Client: The target is a polyketide cyclase from Mycobacteriaceae. The site combines a strand edge, a nonpolar helical surface and several basic side chains, so a binder faces backbone hydrogen bonding, burial and charge all at once.

Target sequence: MTVQGTFAFVAHCQADAATVMDVLDDVDNWPSWARPLLLQAQWERWGEGQPGGVGAVRRLGAWPVFIRELILTRDAGGHTYTVISPAVFSHYLGSVTIAESPDGGVEVEWRIAFTPKRPAMAPVLRAMLRTTISGLLQRLVATAERRAQGARV

Starting minibinder, 68 residues: VRAIDDDGDDDDDDPDDFRFFVRFGRYFYEYGDDDDSDDDFIEFLEKFGDEHPDESGLVERFLRKIRR

The predicted pose of the binder on its target:
């Protein structure tokens, strides 16, 4: 029997969707704002037309432990990705979705759906992912807001 | 940041122990294997708790969830 977990976090961001996507695409700079959740980040492979396009692979973490993620879809309103290493998931889908807020700015949702290879790992993987994703989302929206403010100066 | 569409009663986990996940991740990197047995994972998690007594509370919480 395969165990599947799913959860999402949402945050408001005063910047626009393009700024959020710029921060997401700028993977080499993730450590500057995502610390201590990760210390090293880089594109191993660019995708179609740009870094972060379809087929891109990002490597994130802190030596010697890294996660490698493959971008599955990308457009102006977000991207989806899967984990290609480490091999602890039989299925994984990460989704970042950006929608305009009626009050200005955007709402950024980060959703995870996963199936662990070993069902007993599910509580540990779920807790780790919830901690990491909520922290990344909070830092992402804060960074996008700072980048937008800096651009106006 | 607010959580939405959670699929269980594990919402009251307080996983702000990022230290635990860093330590366990490194331990799993060094000593983990790809055997598909849940019993081997349970045994592995128990061994981690024995070797890291300061994390034994979280280890026992995870073991309780796994056995549920």
């Amino acid at each position: 029997m395969t165990v599947q977990g799913t959860f999402a976090f949402v945050a408001h961001c005063q910047a626009d969707a393009a700024t959020v996507m710029d921060v997401l695409d700028d993977v080499d700079n993730w450590p500057s704002w995502a610390r201590p959740l990760l210390l090293q980040a880089q594109w191993e492979r660019w995708g179609e037309g740009q870094p972060g396009g379809v087929g891109a692979v990002r490597r994130l973490g802190a030596w010697p432990v890294f996660i490698r993620e493959l971008i599955l879809t990308r457009d102006a309103g977000g991207h989806t990705y899967t984990v290609i290493s480490p091999a602890v998931f039989s299925h994984y889908l990460g989704s970042v979705t950006i929608a305009e807020s009626p009050d200005g700015g955007v709402e950024v949702e980060w959703r995870i759906a996963f199936t662990p290879k070993r069902p007993a790992m599910a509580p540990v993987l779920r807790a780790m992912l919830r901690t990491t994703i909520s922290g990344l989302l909070q830092r992402l929206v804060a960074t996008a807001e700072r980048r937008a403010q800096g651009a106006r100066v | 940041v607010r959580a939405i569409d959670d699929d269980g009663d594990d919402d009251d986990d307080d996983p702000d122990d990022f230290r635990f996940f860093v330590r366990f991740g490194r331990y799993f990197y060094e000593y983990g294997d790809d055997d598909d047995s849940d019993d081997d994972f349970i045994e592995f998690l128990e061994k981690f708790g024995d070797e890291h007594p300061d994390e034994s509370g979280l280890v026992e919480r995870f073991l309780r969830k796994i056995r549920r």

Consultant: All the structures and outcomes here are predictions from a structural model, plausible but unverified by measurement. At the start, the binder's short strand pairs with target Ala8 and Val10, its acidic loops lie near target arginines, and its three helices gather around the target helix that carries Ala120 to Met128. Each candidate is made from the best design so far, the parent, and compared with it.

Client: What happens with I4V+D13V?

Consultant: Predicted affinity increases, and this becomes the parent. In the binder's strand, Val4 keeps the backbone hydrogen bond to target Ala8 and the packing against Ala8 and Val10, giving up only Glu109. Loop position 13 loses a charge and grazes target Thr131 instead of Ala127. These small shifts don't reveal which change helps.

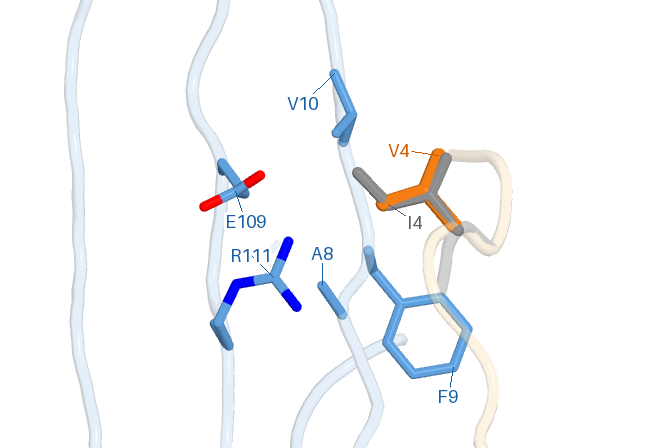
I4V near target Ala8, Val10 and Glu109, with the old side chain gray, the new one orange and target residues blue. Each close-up shows one of several predicted models, with close polar atoms joined by dashes; the text follows the consensus of the predictions, so the two can differ.

Client: And F18H+S37D?

Consultant: The modelled interaction gets much weaker. Binder Phe18, in the first helix, lies against target Pro36, Leu37 and Thr131; histidine keeps only the first two. Loop position 37 stays at the fringe of target Arg118, while binder Asp33 loses its hydrogen bond to that arginine. A more polar ring may suit the proline and leucine poorly, though the changes aren't separated.

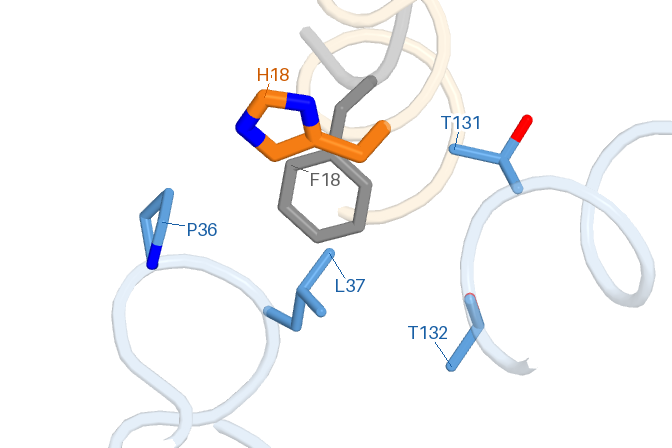
F18H beside target Pro36, Leu37 and Thr131.

Client: What does Y29D do alone?

Consultant: It is predicted to destabilize the complex greatly. Tyr29, in the binder's first helix, covers target Pro64 and Val65, whereas aspartate hardly reaches Pro64. Binder Phe18, Phe28 and Asp33 lose contacts too. A short, charged side chain probably leaves this nonpolar patch uncovered.

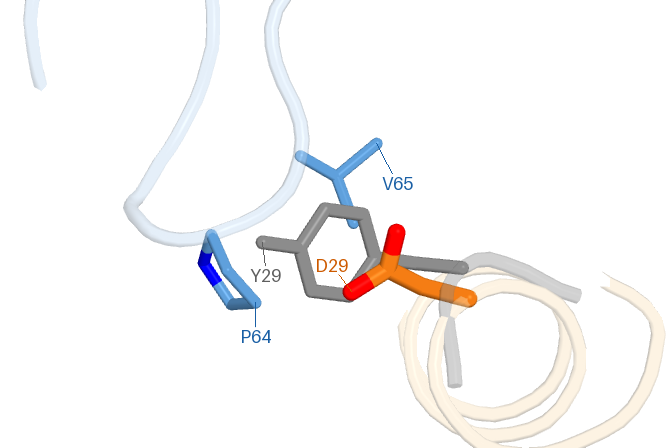
Y29D beside target Pro64 and Val65.

Client: How about Y29H?

Consultant: Predicted affinity is about the same, and the parent keeps tyrosine. Histidine still rests on target Pro64 and Val65. Set against aspartate, this suggests that the patch needs something like a ring over it, but not tyrosine specifically.

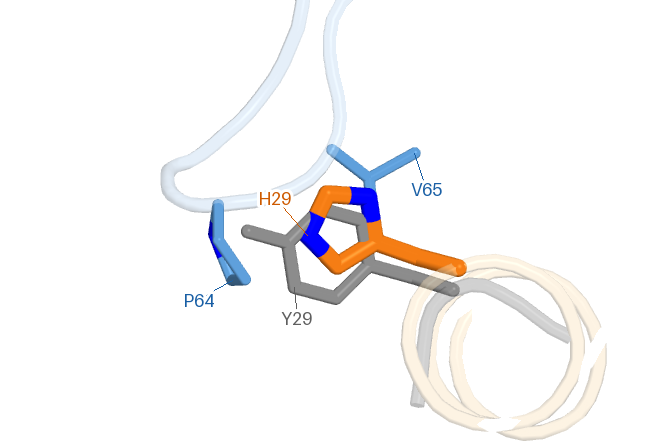
Y29H with target Pro64 and Val65.

Client: What comes of G25L+D38S?

Consultant: Predicted affinity is far lower, and the binder can't be placed reliably. In the parent, first-helix Gly25 skims target Val65, while second-helix Asp38 meets target Pro119 and Ala120 and hydrogen-bonds to the Ala120 backbone. Leucine might crowd the interface, or serine might miss that bond, but both are guesses.

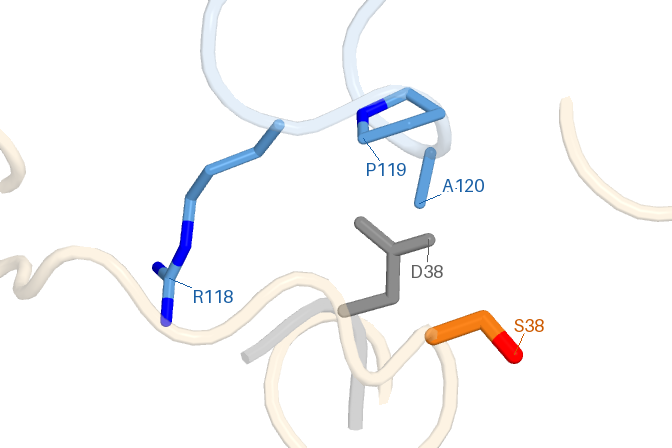
D38S near target Arg118, Pro119 and Ala120.

Client: How does D33W+F62L compare?

Consultant: The modelled interaction gets weaker. Binder loop residue Asp33 has a salt bridge and a backbone hydrogen bond with target Arg118; tryptophan trades both for contact with target Pro86. In the binder's third helix, Leu62 keeps target Pro123 and Val124 but falls short of Ala127, which phenylalanine reaches. Either loss could matter.

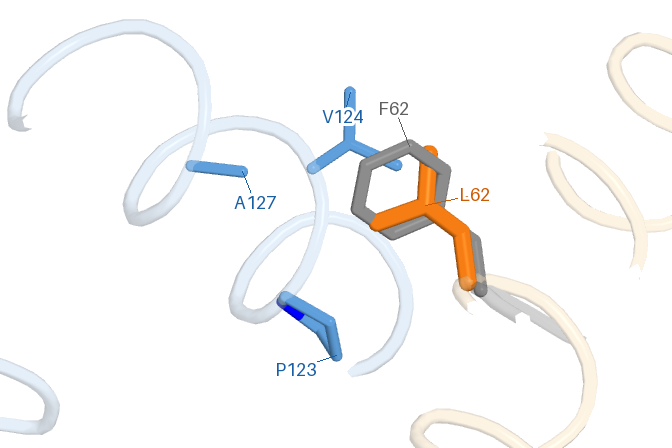
F62L against target Pro123, Val124 and Ala127.

Client: And R2H+F62I?

Consultant: That pair is predicted to be very harmful, leaving no dependable bound arrangement. The parent's Arg2 pairs with target Val10 through the strand backbone, which histidine could in principle also do. I therefore suspect binder position 62, where isoleucine is smaller than phenylalanine and branches near the backbone, but its effect isn't isolated.

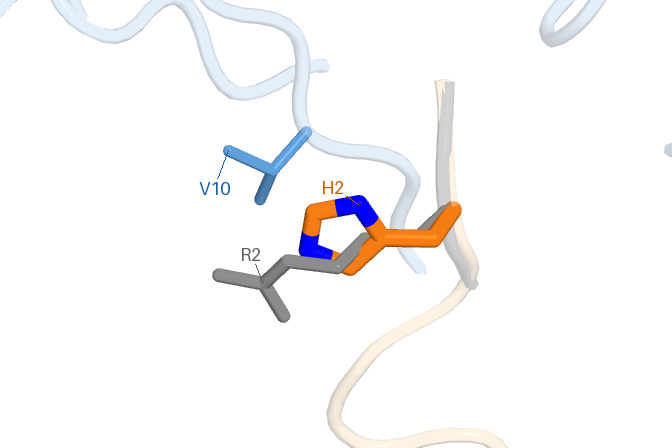
R2H next to target Val10.

Client: What about D34W+F41Y?

Consultant: Predicted affinity decreases sharply, and the new contacts are too uncertain to read. The parent's loop residue Asp34 only brushes target Arg118, but second-helix Phe41 sits against target Ala120, Met121 and Val124. Burying a hydroxyl there could be costly, as could fitting tryptophan into the loop.

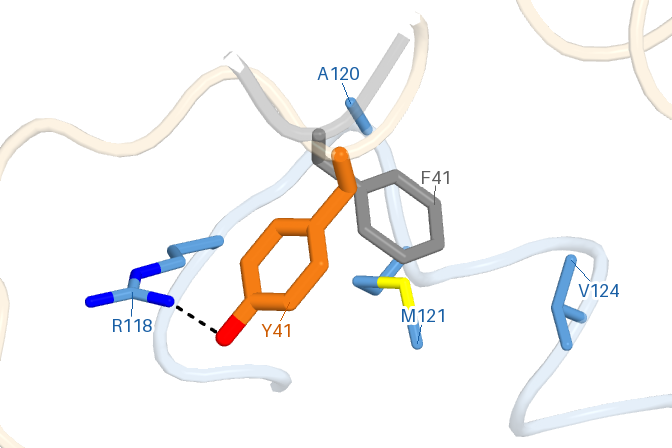
F41Y among target Ala120, Met121 and Val124.

Client: What is the result for D36I?

Consultant: The modelled interaction gets stronger, so this change is carried forward. Binder Asp36 makes only glancing contact with target Arg118, whereas Ile36 hydrogen-bonds to it through the backbone. Binder Asp33 loses its corresponding bond, and Asp35 gains a salt bridge to target Lys117. Isoleucine's side chain can't hydrogen-bond, so the benefit probably comes from reshaping this very acidic loop.

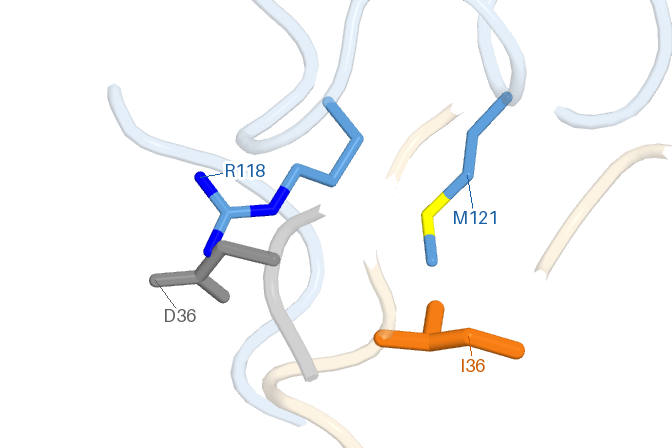
D36I near target Arg118 and Met121.

Client: How does D7Q+D38E fare?

Consultant: It is predicted to destabilize the complex severely, with no trustworthy placement. The parent's loop residue Asp7 hydrogen-bonds to the backbone of target Thr6 and forms a salt bridge with Arg126; glutamine lacks the charge for that bridge. Glutamate keeps the charge of binder Asp38 but may overshoot the target Ala120 backbone.

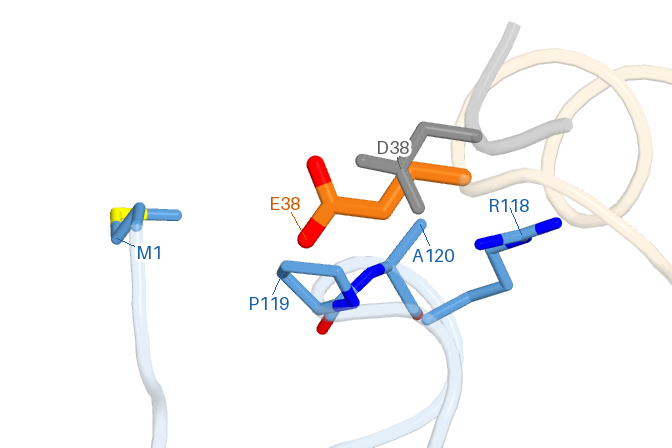
D38E laid onto the parent's pose, near target Arg118, Pro119 and Ala120.

Client: And F21L+D38N?

Consultant: Predicted affinity is lower. Yet Leu21, in the binder's first helix, still meets target Ala127 and Met128, and binder Asn38 keeps the bond to target Ala120. Further off, binder Val13 loses the contacts it has in the parent with target Phe9 and Arg130. The contacts at the changed positions don't explain the decline.

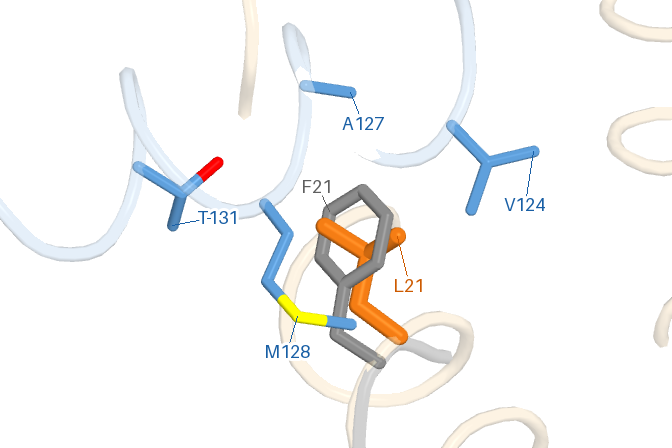
F21L facing target Ala127 and Met128.

Client: What does G25A+D54Q do?

Consultant: It is predicted to be harmless but no gain, so the parent stays. Binder Ala25, like glycine, just grazes target Val65, and third-helix position 54 has no lasting target contact either way. There seems to be room for a methyl group at 25.

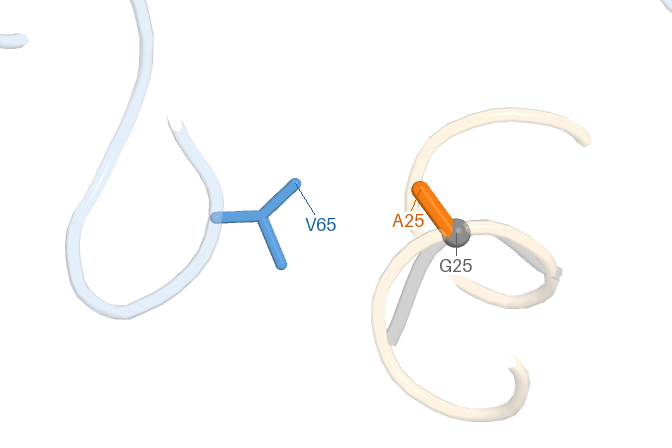
G25A beside target Val65.

Client: How about V13D+F41L?

Consultant: The modelled interaction gets far weaker, and no reliable complex emerges. Binder Val13 loses the nonpolar side chain lying against target Phe9 and Arg130, and position 41 loses the ring over target Ala120, Met121 and Val124. The starting design forms an interface with Asp13, which points tentatively toward F41L.

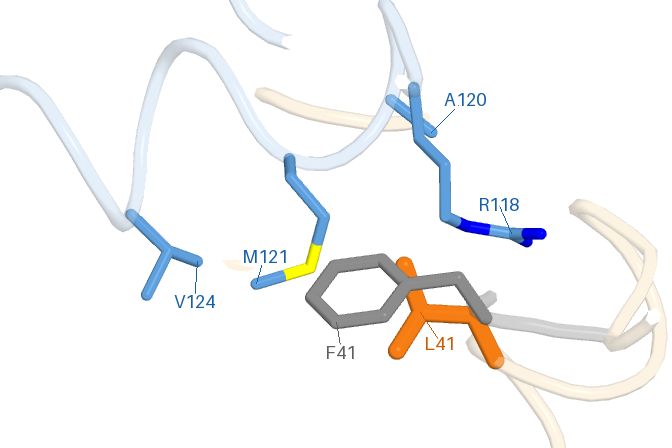
F41L with target Ala120, Met121 and Val124.

Client: What happens with I66R?

Consultant: Predicted affinity decreases. Ile66, in the binder's third helix, touches target Ala120 and Pro123; arginine retains only Ala120. Binder Ile42 picks up target Ala120, but Phe28 comes off target Met121. A compact hydrocarbon probably fits this surface better than a long, charged chain.

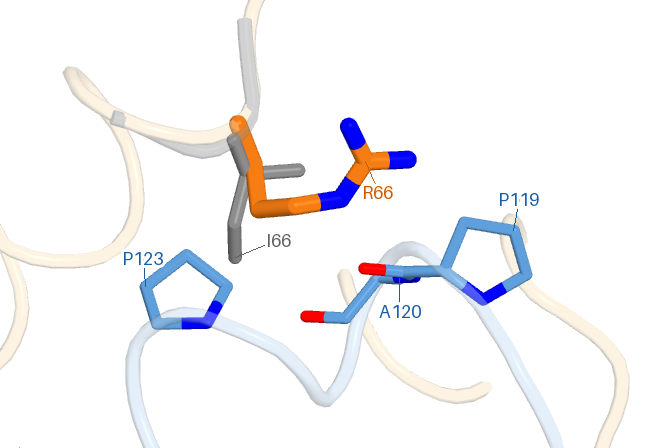
I66R near target Ala120 and Pro123.

Client: And K65A+I66R?

Consultant: Predicted affinity is much lower than the parent's. Binder Arg66 again loses target Pro123, while neighbouring Ala65 still touches it, as lysine does. Since the drop exceeds that for I66R alone, Lys65 seems to contribute, at least alongside Arg66. The contacts don't show why.

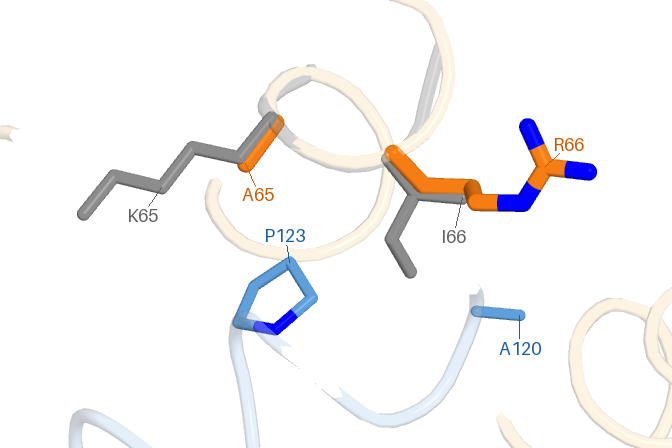
K65A+I66R beside target Ala120 and Pro123.

Client: What about F24M+F41R?

Consultant: This candidate is predicted to be very harmful, and its position on the target is unresolved. In the parent, first-helix Phe24 and second-helix Phe41 converge on target Val124. Both rings go, and arginine would bring a charge into a nonpolar cluster, a plausible but unproven cause.

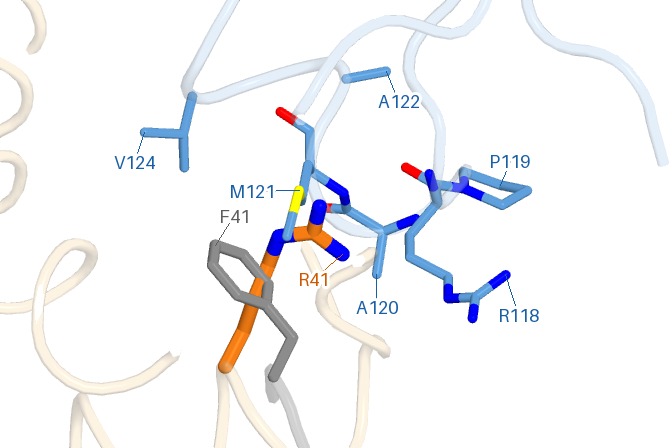
F41R laid onto the parent's pose, among target Ala120, Met121 and Val124.

Client: How does A3E+F44L turn out?

Consultant: It is predicted to stabilize the complex, and becomes the parent. In the binder's strand, Glu3 keeps alanine's contact with target Phe9 and adds a salt bridge to Arg130. Second-helix position 44 has no steady target contact before or after, yet binder Phe21, Phe28 and Ile42 gain target Val124, Val88 and Ala120, respectively. The charge pair, resettled helices or both may be responsible.

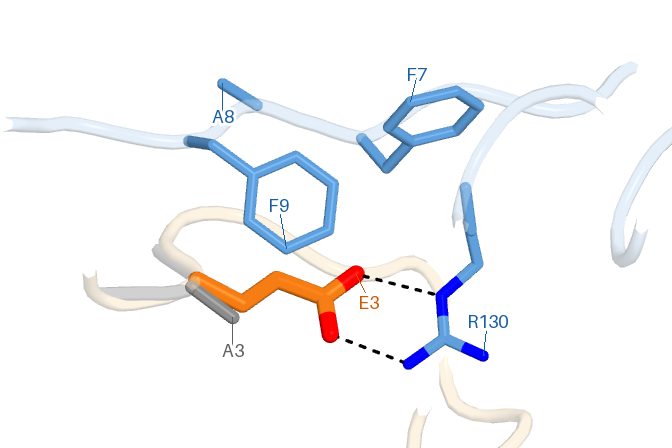
A3E near target Phe9 and Arg130.

Client: And E3F+D5W?

Consultant: The modelled interaction gets weaker. Binder Glu3 and loop residue Asp5 lose their salt bridges to target Arg130 and Arg111. Phe3 merely skims the target strand, Trp5 leans on target Thr6, and binder Val4 and Val13 each lose some packing. Aromatic bulk appears a poor exchange for these charge pairs.

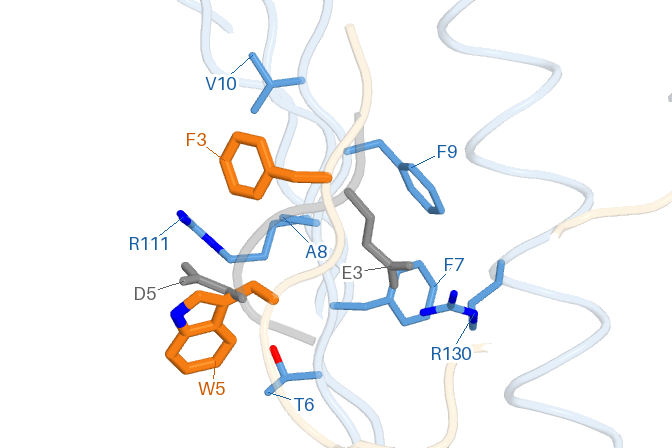
E3F+D5W with target Thr6, Phe9, Arg111 and Arg130.

Client: What does I36T+F62Y give?

Consultant: Predicted affinity is essentially unchanged, so neither change is kept. Binder Thr36 preserves the backbone bond to target Arg118, consistent with loop shape mattering more than isoleucine itself. Binder Tyr62 covers target Pro123, Val124 and Ala127 as phenylalanine does, though Ile42 slips off target Ala120.

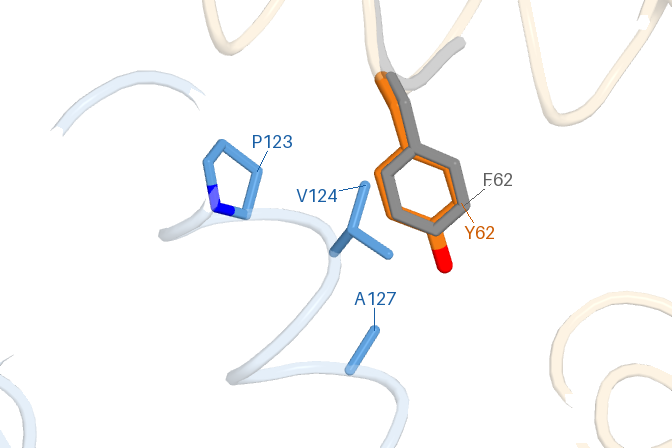
F62Y against target Pro123, Val124 and Ala127.

Client: Which design is best overall?

Consultant: The one carrying A3E+I4V+D13V+D36I+F44L. Its predicted affinity is far higher than the starting design's, and its interface is modelled with confidence.

Final sequence: VREVDDDGDDDDVDPDDFRFFVRFGRYFYEYGDDDISDDDFIELLEKFGDEHPDESGLVERFLRKIRR

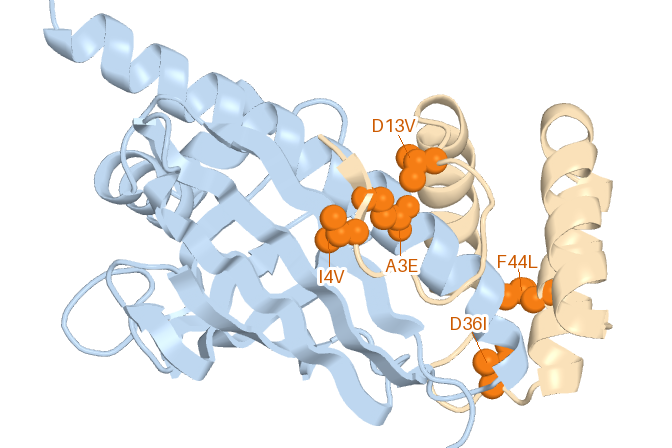
The whole final complex, with the target pale blue, the binder pale orange and side chains that differ from the start as orange spheres.

Client: So what does this target want from a binder?

Consultant: The predictions favor a short strand paired with target Ala8 and Val10, with acids at binder positions 3, 5 and 7 facing target Arg130, Arg111 and Arg126. They also favor valine at binder position 13, an uncharged residue at 36 whose backbone meets target Arg118, and aspartate at 38 against the target Ala120 backbone.

Over the target's nonpolar helix, they favor phenylalanine at binder positions 21, 24 and 41, phenylalanine or tyrosine at 62, and Lys65 and Ile66 beside target Pro123. Binder Phe18 and a ring at 29 cover the target loops at Pro36 and Pro64.

They disfavor putting charge on those nonpolar patches, trading the phenylalanines for smaller side chains, and replacing paired acids with bulky aromatics. The evidence is most direct at binder positions 29, 36 and 66, where single changes isolate the effect; the other preferences are inferred from pairs.